# Side-chain swaps in a nanobody against a Planctomycetaceae nickel uptake protein

The target was a Planctomycetaceae protein annotated as a nickel uptake substrate-specific transmembrane region; the sequence used may represent a single domain. The site was made up mostly of strands and loops bearing a mixture of charged, polar and hydrophobic side chains. All structures and binding effects described here were predicted by computation rather than measured in the laboratory.

Target sequence: MNSRNWIVSTKLLALLCCLTLGCGETVSDRPELGQVTGQVTFDGKPLADADVLFQPQHGRASTSKTDNDGFYKMDYLNDITGAVVGHNRVLITTGREADESNPGDGRPELLPGRYHAQTILSADVQPGSNQIDFHLTSESKVN

Starting nanobody (VHH, 113 residues): DVQLVESGGGLVQPGGSLRLSCAASESTFSNFLMAWYRQGPGEQRELVAVISTDGETLYADSVKGRFTISRDNAKNMVYLLMSNLRPEDTAVYYCNRLFGRPWGQGTQVTVSS

Computed backbone of the complex, before any changes:
Amino acid sequence: MNSRNWIVSTKLLALLCCLTLGCGETVSDRPELGQVTGQVTFDGKPLADADVLFQPQHGRASTSKTDNDGFYKMDYLNDITGAVVGHNRVLITTGREADESNPGDGRPELLPGRYHAQTILSADVQPGSNQIDFHLTSESKVN
Amino acid sequence: DVQLVESGGGLVQPGGSLRLSCAASESTFSNFLMAWYRQGPGEQRELVAVISTDGETLYADSVKGRFTISRDNAKNMVYLLMSNLRPEDTAVYYCNRLFGRPWGQGTQVTVSS
């Protein structure tokens, strides 16, 4: 019936639309994604509770948070996993606010700027599964 | 309780400029990277720019060279100077900590001739 296949009117609309972009086309609302997992360490130790962002050249970033052992799995949307295929700049941060429920749970940013606002981190995401680890250091000599 | 108040949006012609402002609480602002995001019609929210406490910046490729993020740590303010605006920059713009929640109401920017 009627449903989402209103592309119908759209089929006609697409023809009408000789008028607009998208004429005769179906629109994908999702880029190609690769599944991404990995581990983050800092000075050789698992980095827990860190936020990880994969920023593609175009489009929506994927995000994740590392677990107690430093492992992460990238999420593109709430119920859609992965990161956009292609070259991604990677930002990793540790800062968080304390809240009323957990007053001592706040944490300042511990990582140097080369891992976030001036990031040297990147990842080339392939279709399918990707395991990408980040071995971060407090020393600037390790790249 | 975190409060973020974005302002400075409006209607502008292609090629025009706008300056967005963001007032944040000190606890949200002081020791955190701040960011601007945007959400266009029918789109997901995307990262636009990031600024560290030390003023280091990162921009999405789509806005690099046209937008400038800045911060005033004494006033807990973040700004986004947008120039050479294009229709695809039409969106609601939000500020927050990088990865922060909750979101403010945002400020609408519409680029249309």
């Amino acid at each position: 019936m009627n449903s989402r296949n209103w592309i119908v009117s759209t089929k006609l609309l697409a023809l009408l639309c000789c008028l607009t972009l998208g004429c005769g086309e179906t629109v994908s609302d999702r880029p190609e994604l690769g599944q991404v997992t990995g581990q983050v360490t800092f000075d050789g130790k698992p980095l827990a509770d860190a936020d990880v962002l994969f920023q593609p050249q175009h489009g929506r970033a994927s995000t994740s948070k590392t677990d107690n052992d430093g492992f992460y799995k990238m999420d593109y949307l709430n119920d859609i996993t992965g990161a956009v295929v292609g070259h991604n700049r990677v930002l990793i941060t540790t800062g968080r606010e304390a809240d009323e429920s957990n007053p001592g749970d706040g944490r300042p940013e511990l990582l140097p700027g080369r891992y976030h606002a001036q990031t040297i981190l990147s990842a080339d995401v392939q279709p399918g599964s990707n395991q990408i680890d980040f071995h971060l250091t407090s020393e600037s000599k390790v790249n | 309780d975190v409060q973020l108040v974005e302002s400075g949006g409006g209607l502008v012609q292609p090629g025009g400029s706008l300056r967005l402002s963001c007032a944040a609480s000190e606890s949200t602002f002081s020791n955190f990277l701040m960011a601007w995001y945007r959400q266009g019609p029918g789109e997901q929210r995307e990262l636009v720019a990031v600024i560290s406490t030390d003023g280091e910046t990162l921009y999405a490729d789509s806005v690099k060279g046209r937008f400038t993020i800045s911060r005033d740590n004494a006033k807990n303010m973040v700004y986004l100077l947008m120039s050479n605006l294009r229709p695809e920059d039409t969106a609601v713009y939000y500020c927050n900590r990088l990865f922060g929640r909750p979101w403010g109401q945002g400020t609408q920017v519409t680029v249309s001739s």

Residues are numbered sequentially along each chain, not by an antibody scheme, and swaps always refer to binder residues. Each variant was made from, and compared with, the current lead, which was initially the starting nanobody.

## Glu56→Asn

As a variant of the current lead, Glu56→Asn was predicted to be a much weaker binder. Glu56, in CDR2, had rested against target Gln118, whereas the variant could not be placed reliably on the target. Asparagine is shorter and uncharged, so lost reach or lost charge may have been responsible. The swap was discarded.

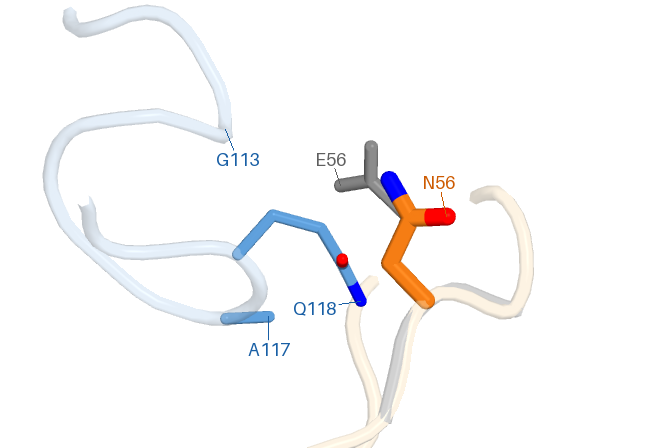
Glu56→Asn is overlaid on the earlier pose, with the old side chain in gray, the new one in orange and target Gly113, Ala117 and Gln118 in blue. These views use one predicted model apiece and draw its polar contacts as dashes; the text counts only contacts that most of the models share.

## Leu33→Phe

The computed verdict on Leu33→Phe was strongly detrimental. Leu33, in CDR1, had lain against target His116, and no dependable binding mode emerged with phenylalanine. Both residues are hydrophobic, which suggested that the larger, rigid ring did not fit the available space. Leucine was retained.

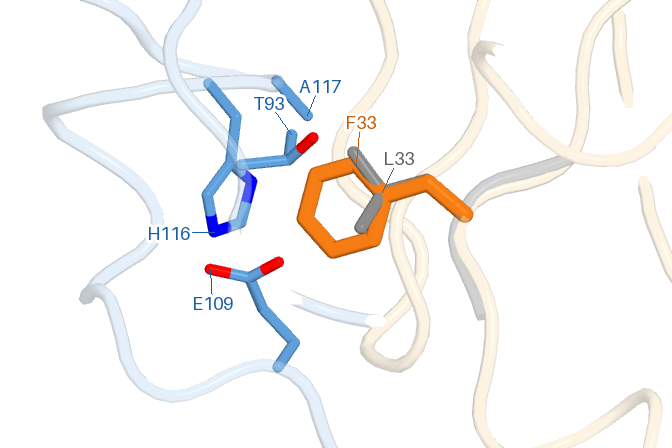
Leu33→Phe is overlaid on the earlier pose near target Thr93, Glu109, His116 and Ala117.

## Leu58→Ile

Computationally, the binder carrying Leu58→Ile bound far less favorably than the current lead. Leu58, in CDR2, had nestled against target Arg89, Leu91 and Ala117; the variant's position on the target was uncertain. Isoleucine is the same size but branches nearer the backbone, so this patch appeared sensitive to shape as well as hydrophobicity. The swap was dropped.

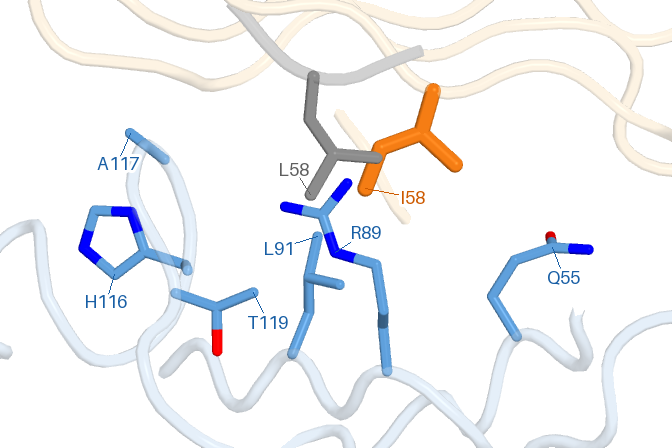
Leu58→Ile is shown with surrounding target residues, including Arg89, Leu91 and Ala117.

## Phe99→Leu

In the presence of Phe99→Leu, predicted binding appeared enhanced. Phe99, in CDR3, had contacted target Asp51, Val52, Leu53 and Thr63, and leucine kept all of these except Val52. Elsewhere, binder Lys64 no longer lay close to the like-charged target Arg89. A smaller hydrophobic side chain may have settled more easily onto these strands, and relief of the repulsion may also have helped. This variant became the current lead.

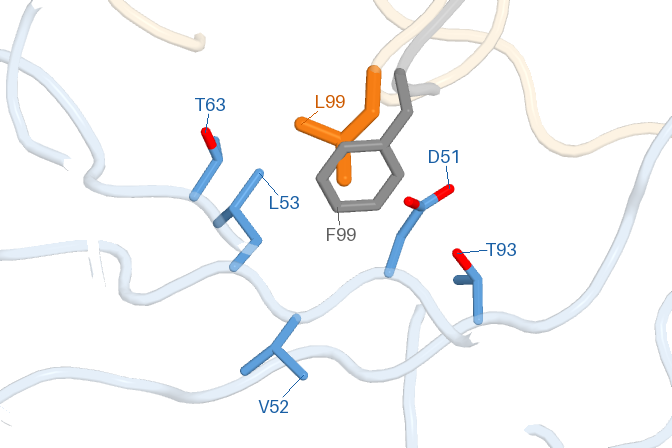
Phe99→Leu is shown with target Asp51, Val52, Leu53, Thr63 and Thr93.

## Phe32→Asp

Modelled binding with Phe32→Asp worsened sharply. The ring of Phe32, in CDR1, had leaned on target loop residues Arg96 and Glu97, and the variant yielded no trustworthy complex. Aspartate might have paired with the arginine, but it removed a broad nonpolar surface and probably brought negative charge near the glutamate. Phenylalanine was kept.

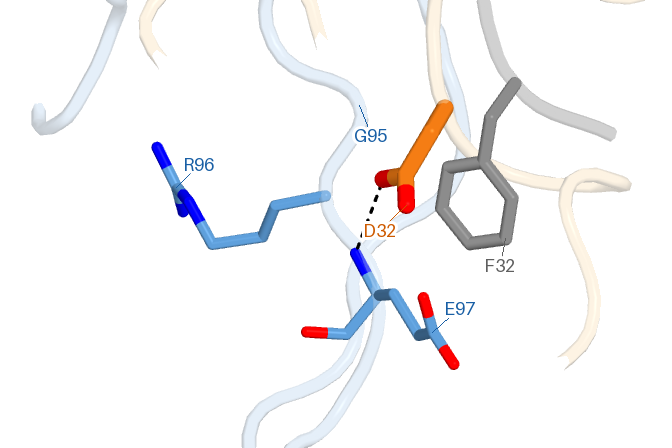
Phe32→Asp is shown beside target Gly95, Arg96 and Glu97.

## Arg97→Tyr

After Arg97→Tyr, binding to the target was predicted to be greatly reduced. Binder Arg97, in CDR3, had lain along target Glu97 and formed a salt bridge with it. Tyrosine preserved the contact but offered a hydrogen bond in place of the ion pair, and binder Lys64 again approached target Arg89. A neutral donor seemed a poor substitute for positive charge opposite this carboxylate. The swap was not adopted.

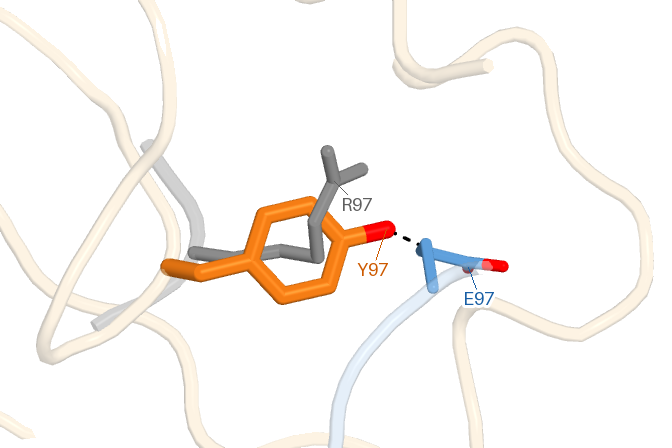
Binder Arg97→Tyr is shown opposite target Glu97.

## Asn31→Phe

Relative to the current lead, Asn31→Phe was predicted to be a much stronger binder. Asn31, in CDR1, had only grazed target Glu109. Phenylalanine lay across target Gly106, Arg107 and Pro108, and its backbone formed a hydrogen bond with that of Glu109. Binder Val50 also gained contact with target Leu91, although binder Asp1 came near the like-charged target Glu97.

Glycine and proline present surfaces that suit a flat aromatic ring, and covering them probably helped anchor CDR1. The variant, carrying Asn31→Phe/Phe99→Leu, became the current lead.

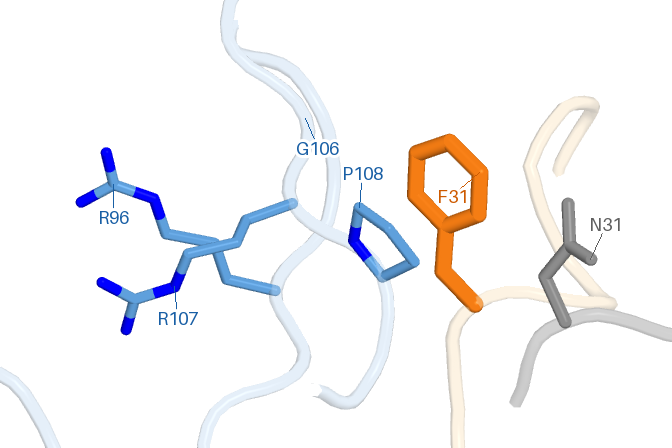
Asn31→Phe is shown with target Arg96, Gly106, Arg107 and Pro108.

## Tyr59→Glu

For Tyr59→Glu, the computed verdict was detrimental. Position 59, in CDR2, hydrogen-bonded to target Arg89 through its backbone both before and after the swap, and binder Asp61 gained a salt bridge with the same arginine. The contacts therefore did not explain the decline. Tyrosine was retained.

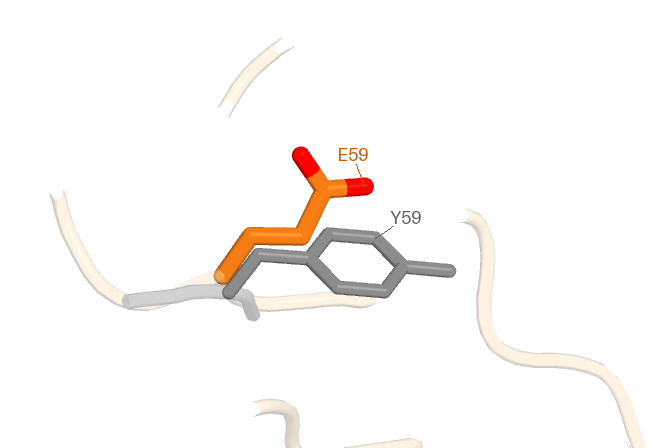
Tyr59→Glu is shown with no target residue near enough to be drawn.

## Phe31→Glu

In the calculations, the binder carrying Phe31→Glu compared very unfavorably with the current lead. Phe31 had covered target Gly106 through Pro108 and made a backbone hydrogen bond to Glu109; with glutamate, no convincing arrangement of the complex was found. Despite the nearby target arginines, a carboxylate seemed unable to replace the ring's nonpolar face. The swap was rejected.

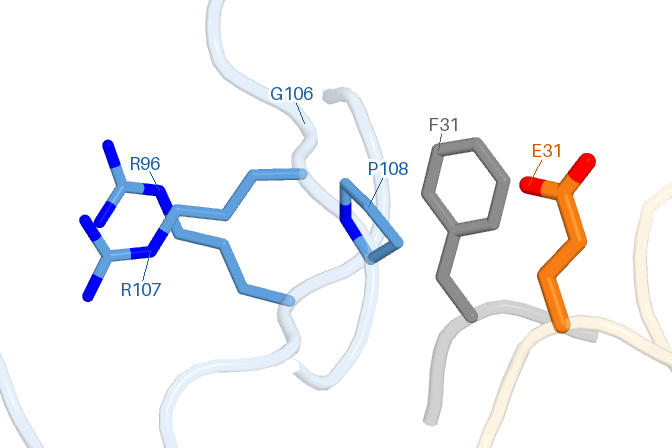
Phe31→Glu is shown with target Arg96, Gly106, Arg107 and Pro108.

## Thr57→Ile

With Thr57→Ile present, modelled binding appeared diminished. Thr57, in CDR2, had brushed target Ala117, and isoleucine made only glancing contact with Ala117 and Gln118. Binder Val50 lost its contact with target Leu91, while the like-charge approach of binder Asp1 to target Glu97 also disappeared. The added hydrophobic bulk apparently found little to cover and may have disturbed neighboring packing. Threonine was kept.

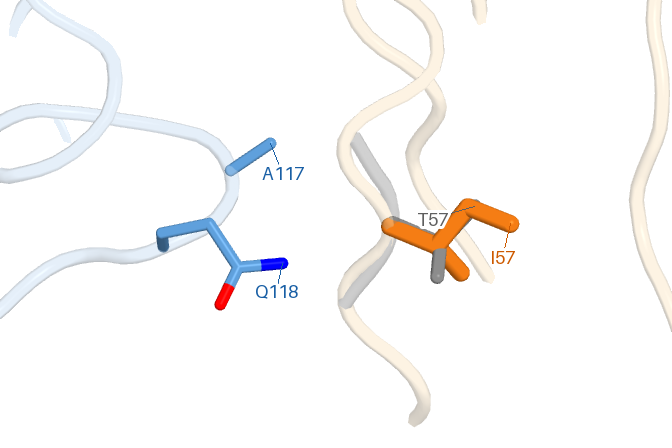
Thr57→Ile is shown beside target Ala117 and Gln118.

## Phe31→Met

Predicted binding with Phe31→Met worsened substantially. Methionine still met target Pro108 but lost phenylalanine's contacts with Gly106 and Arg107 and the backbone hydrogen bond to Glu109. Binder Glu46 and Val50 parted from target Gly59 and Leu91, respectively, and binder Asp1 was no longer near target Glu97. Hydrophobicity alone thus seemed insufficient, perhaps because a slender, flexible chain could not cover the loop as a ring did. The swap was discarded.

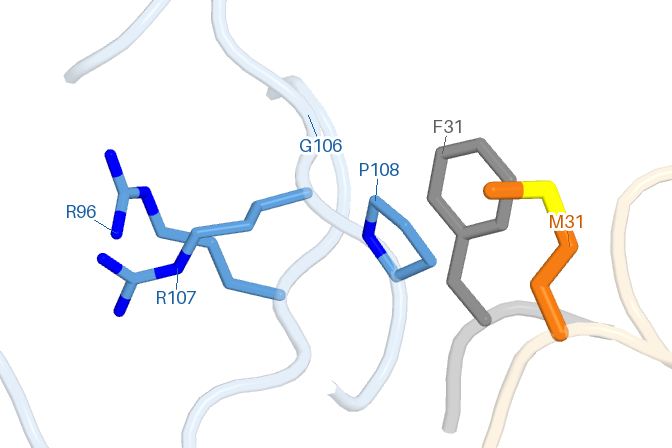
Phe31→Met is shown alongside target Arg96, Gly106, Arg107 and Pro108.

## Phe31→Gln

Following Phe31→Gln, computed binding to the target was markedly reduced. Glutamine merely skimmed target Pro108 and Glu109, giving up the ring's close fit to the loop and the backbone hydrogen bond. The contacts of binder Glu46 with target Gly59 and binder Val50 with target Leu91 were again lost. Like the original asparagine, this polar amide appeared poorly matched to the surface. Phenylalanine stayed in place.

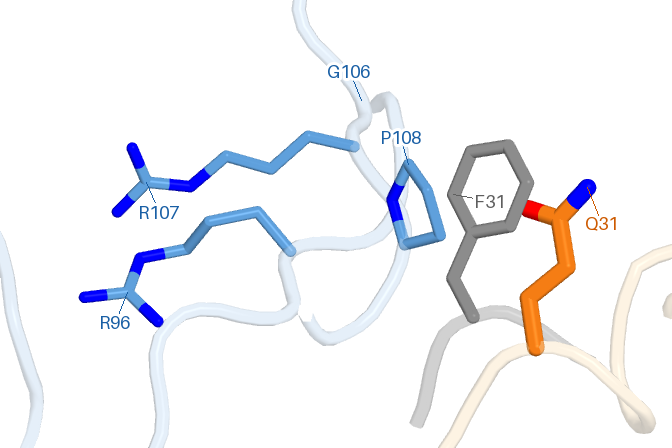
Phe31→Gln is shown near target Arg96, Gly106, Arg107 and Pro108.

## Leu99→Val

As a variant of the current lead, Leu99→Val was expected to be a stronger binder. Valine contacted the same target residues as leucine, namely Asp51, Leu53 and Thr63, so the contacts alone did not account for the gain. Together with the phenylalanine result, it suggested a preference for a compact hydrophobic group at this CDR3 position. Valine was carried forward with Phe31 in the current lead.

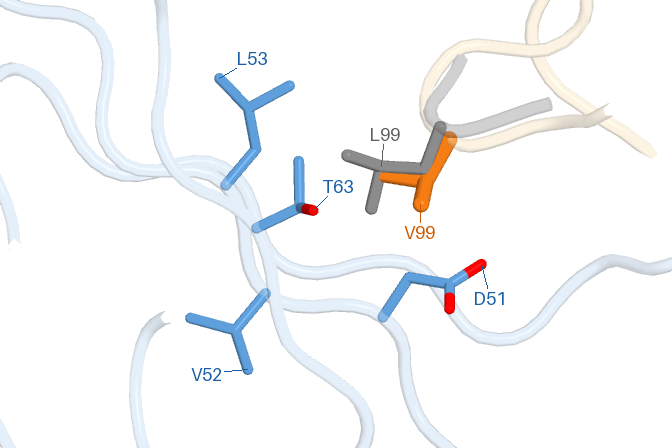
Leu99→Val is shown with target Asp51, Val52, Leu53 and Thr63.

## Arg97→Gly

The predicted effect of Arg97→Gly was severely detrimental. The salt bridge and packing with target Glu97 vanished, glycine made no persistent target contact, and the nanobody shifted on the target. In CDR1, Glu26 lost contact with target Glu97, Thr28 its hydrogen bond to the target Ala98 backbone, and Leu33 its contact with target Glu109. The arginine therefore seemed to help orient the binder, although added CDR3 flexibility could have contributed. Arginine was retained.

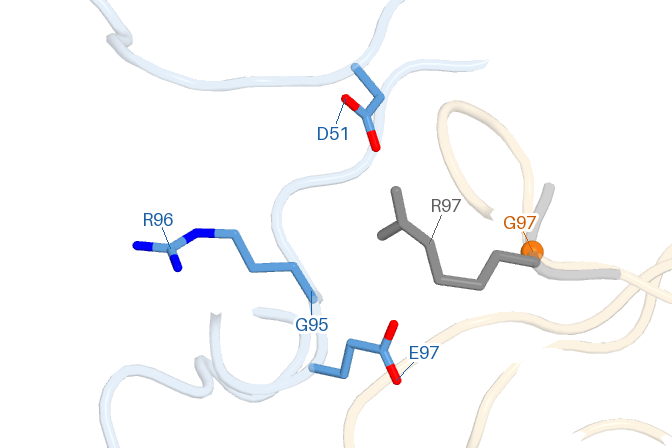
Binder Arg97→Gly is shown with target Asp51, Gly95, Arg96 and Glu97.

## Val99→Asn

Computationally, the binder carrying Val99→Asn bound less favorably than the current lead. Asparagine preserved the contacts with target Asp51, Leu53 and Thr63. However, binder Val2 and Glu26 separated from target Glu97, and binder Thr28 lost its hydrogen bond to the target Ala98 backbone. Small size was apparently not enough, possibly because an amide is costly to bury against Leu53. Valine was kept.

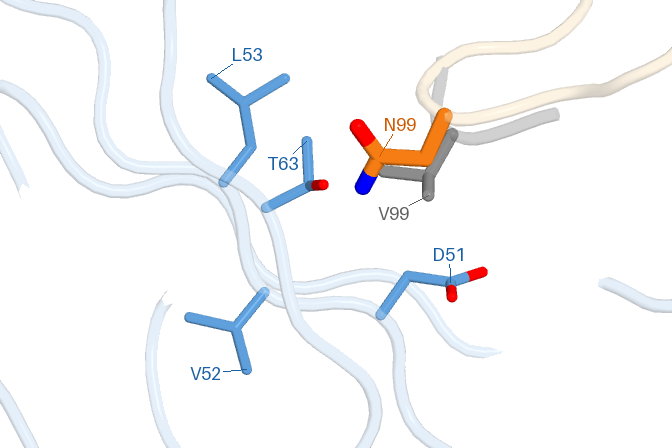
Val99→Asn is shown beside target Asp51, Val52, Leu53 and Thr63.

## Ser52→Gln

In the presence of Ser52→Gln, predicted binding appeared greatly diminished. Ser52, in CDR2, had lightly touched target His116 and Ala117, and the variant could not be positioned with any certainty. The longer glutamine may have crowded this loop, in which case serine's light contact did not indicate spare room. The swap was dropped.

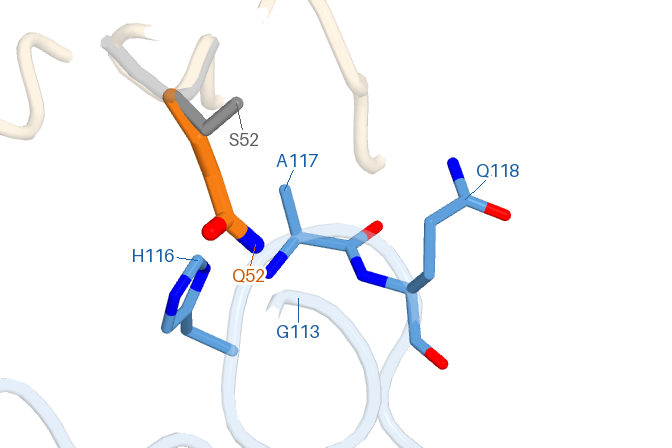
Ser52→Gln is overlaid on the earlier pose near target Gly113, His116, Ala117 and Gln118.

## Final design and the target's preferences

The best design carried Asn31→Phe/Phe99→Val. It was predicted to bind far better than the starting nanobody, and its interface was modelled with confidence.

Final sequence: DVQLVESGGGLVQPGGSLRLSCAASESTFSFFLMAWYRQGPGEQRELVAVISTDGETLYADSVKGRFTISRDNAKNMVYLLMSNLRPEDTAVYYCNRLVGRPWGQGTQVTVSS

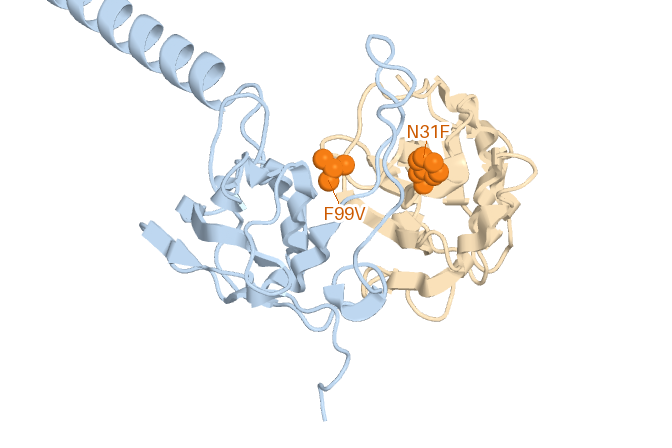
The final complex is shown with the target in pale blue, the binder in pale orange and the side chains that differ from the start as orange spheres.

Along the target loops, the predictions favored aromatic rings in CDR1: Phe31 over target Gly106 through Pro108, and Phe32 against target Gly95 through Glu97. They also favored a positive side chain, binder Arg97, opposite target Glu97. On the strands, they favored aliphatic residues of the right shape, with compact Val99 against target Asp51, Leu53 and Thr63, and Leu58 against target Arg89 and Leu91. Binder Val50 and Leu98, which were not varied, added hydrophobic contact with target Leu91.

Around target His116 through Gln118, the predictions favored keeping binder Leu33, Ser52, Glu56 and Thr57, although only one alternative was tested at each. They disfavored added bulk at binder positions 33, 52 and 57, replacement of the rings at 31, 32 and 59, loss of the charges at 56 and 97, isoleucine at 58, and a large or polar side chain at 99.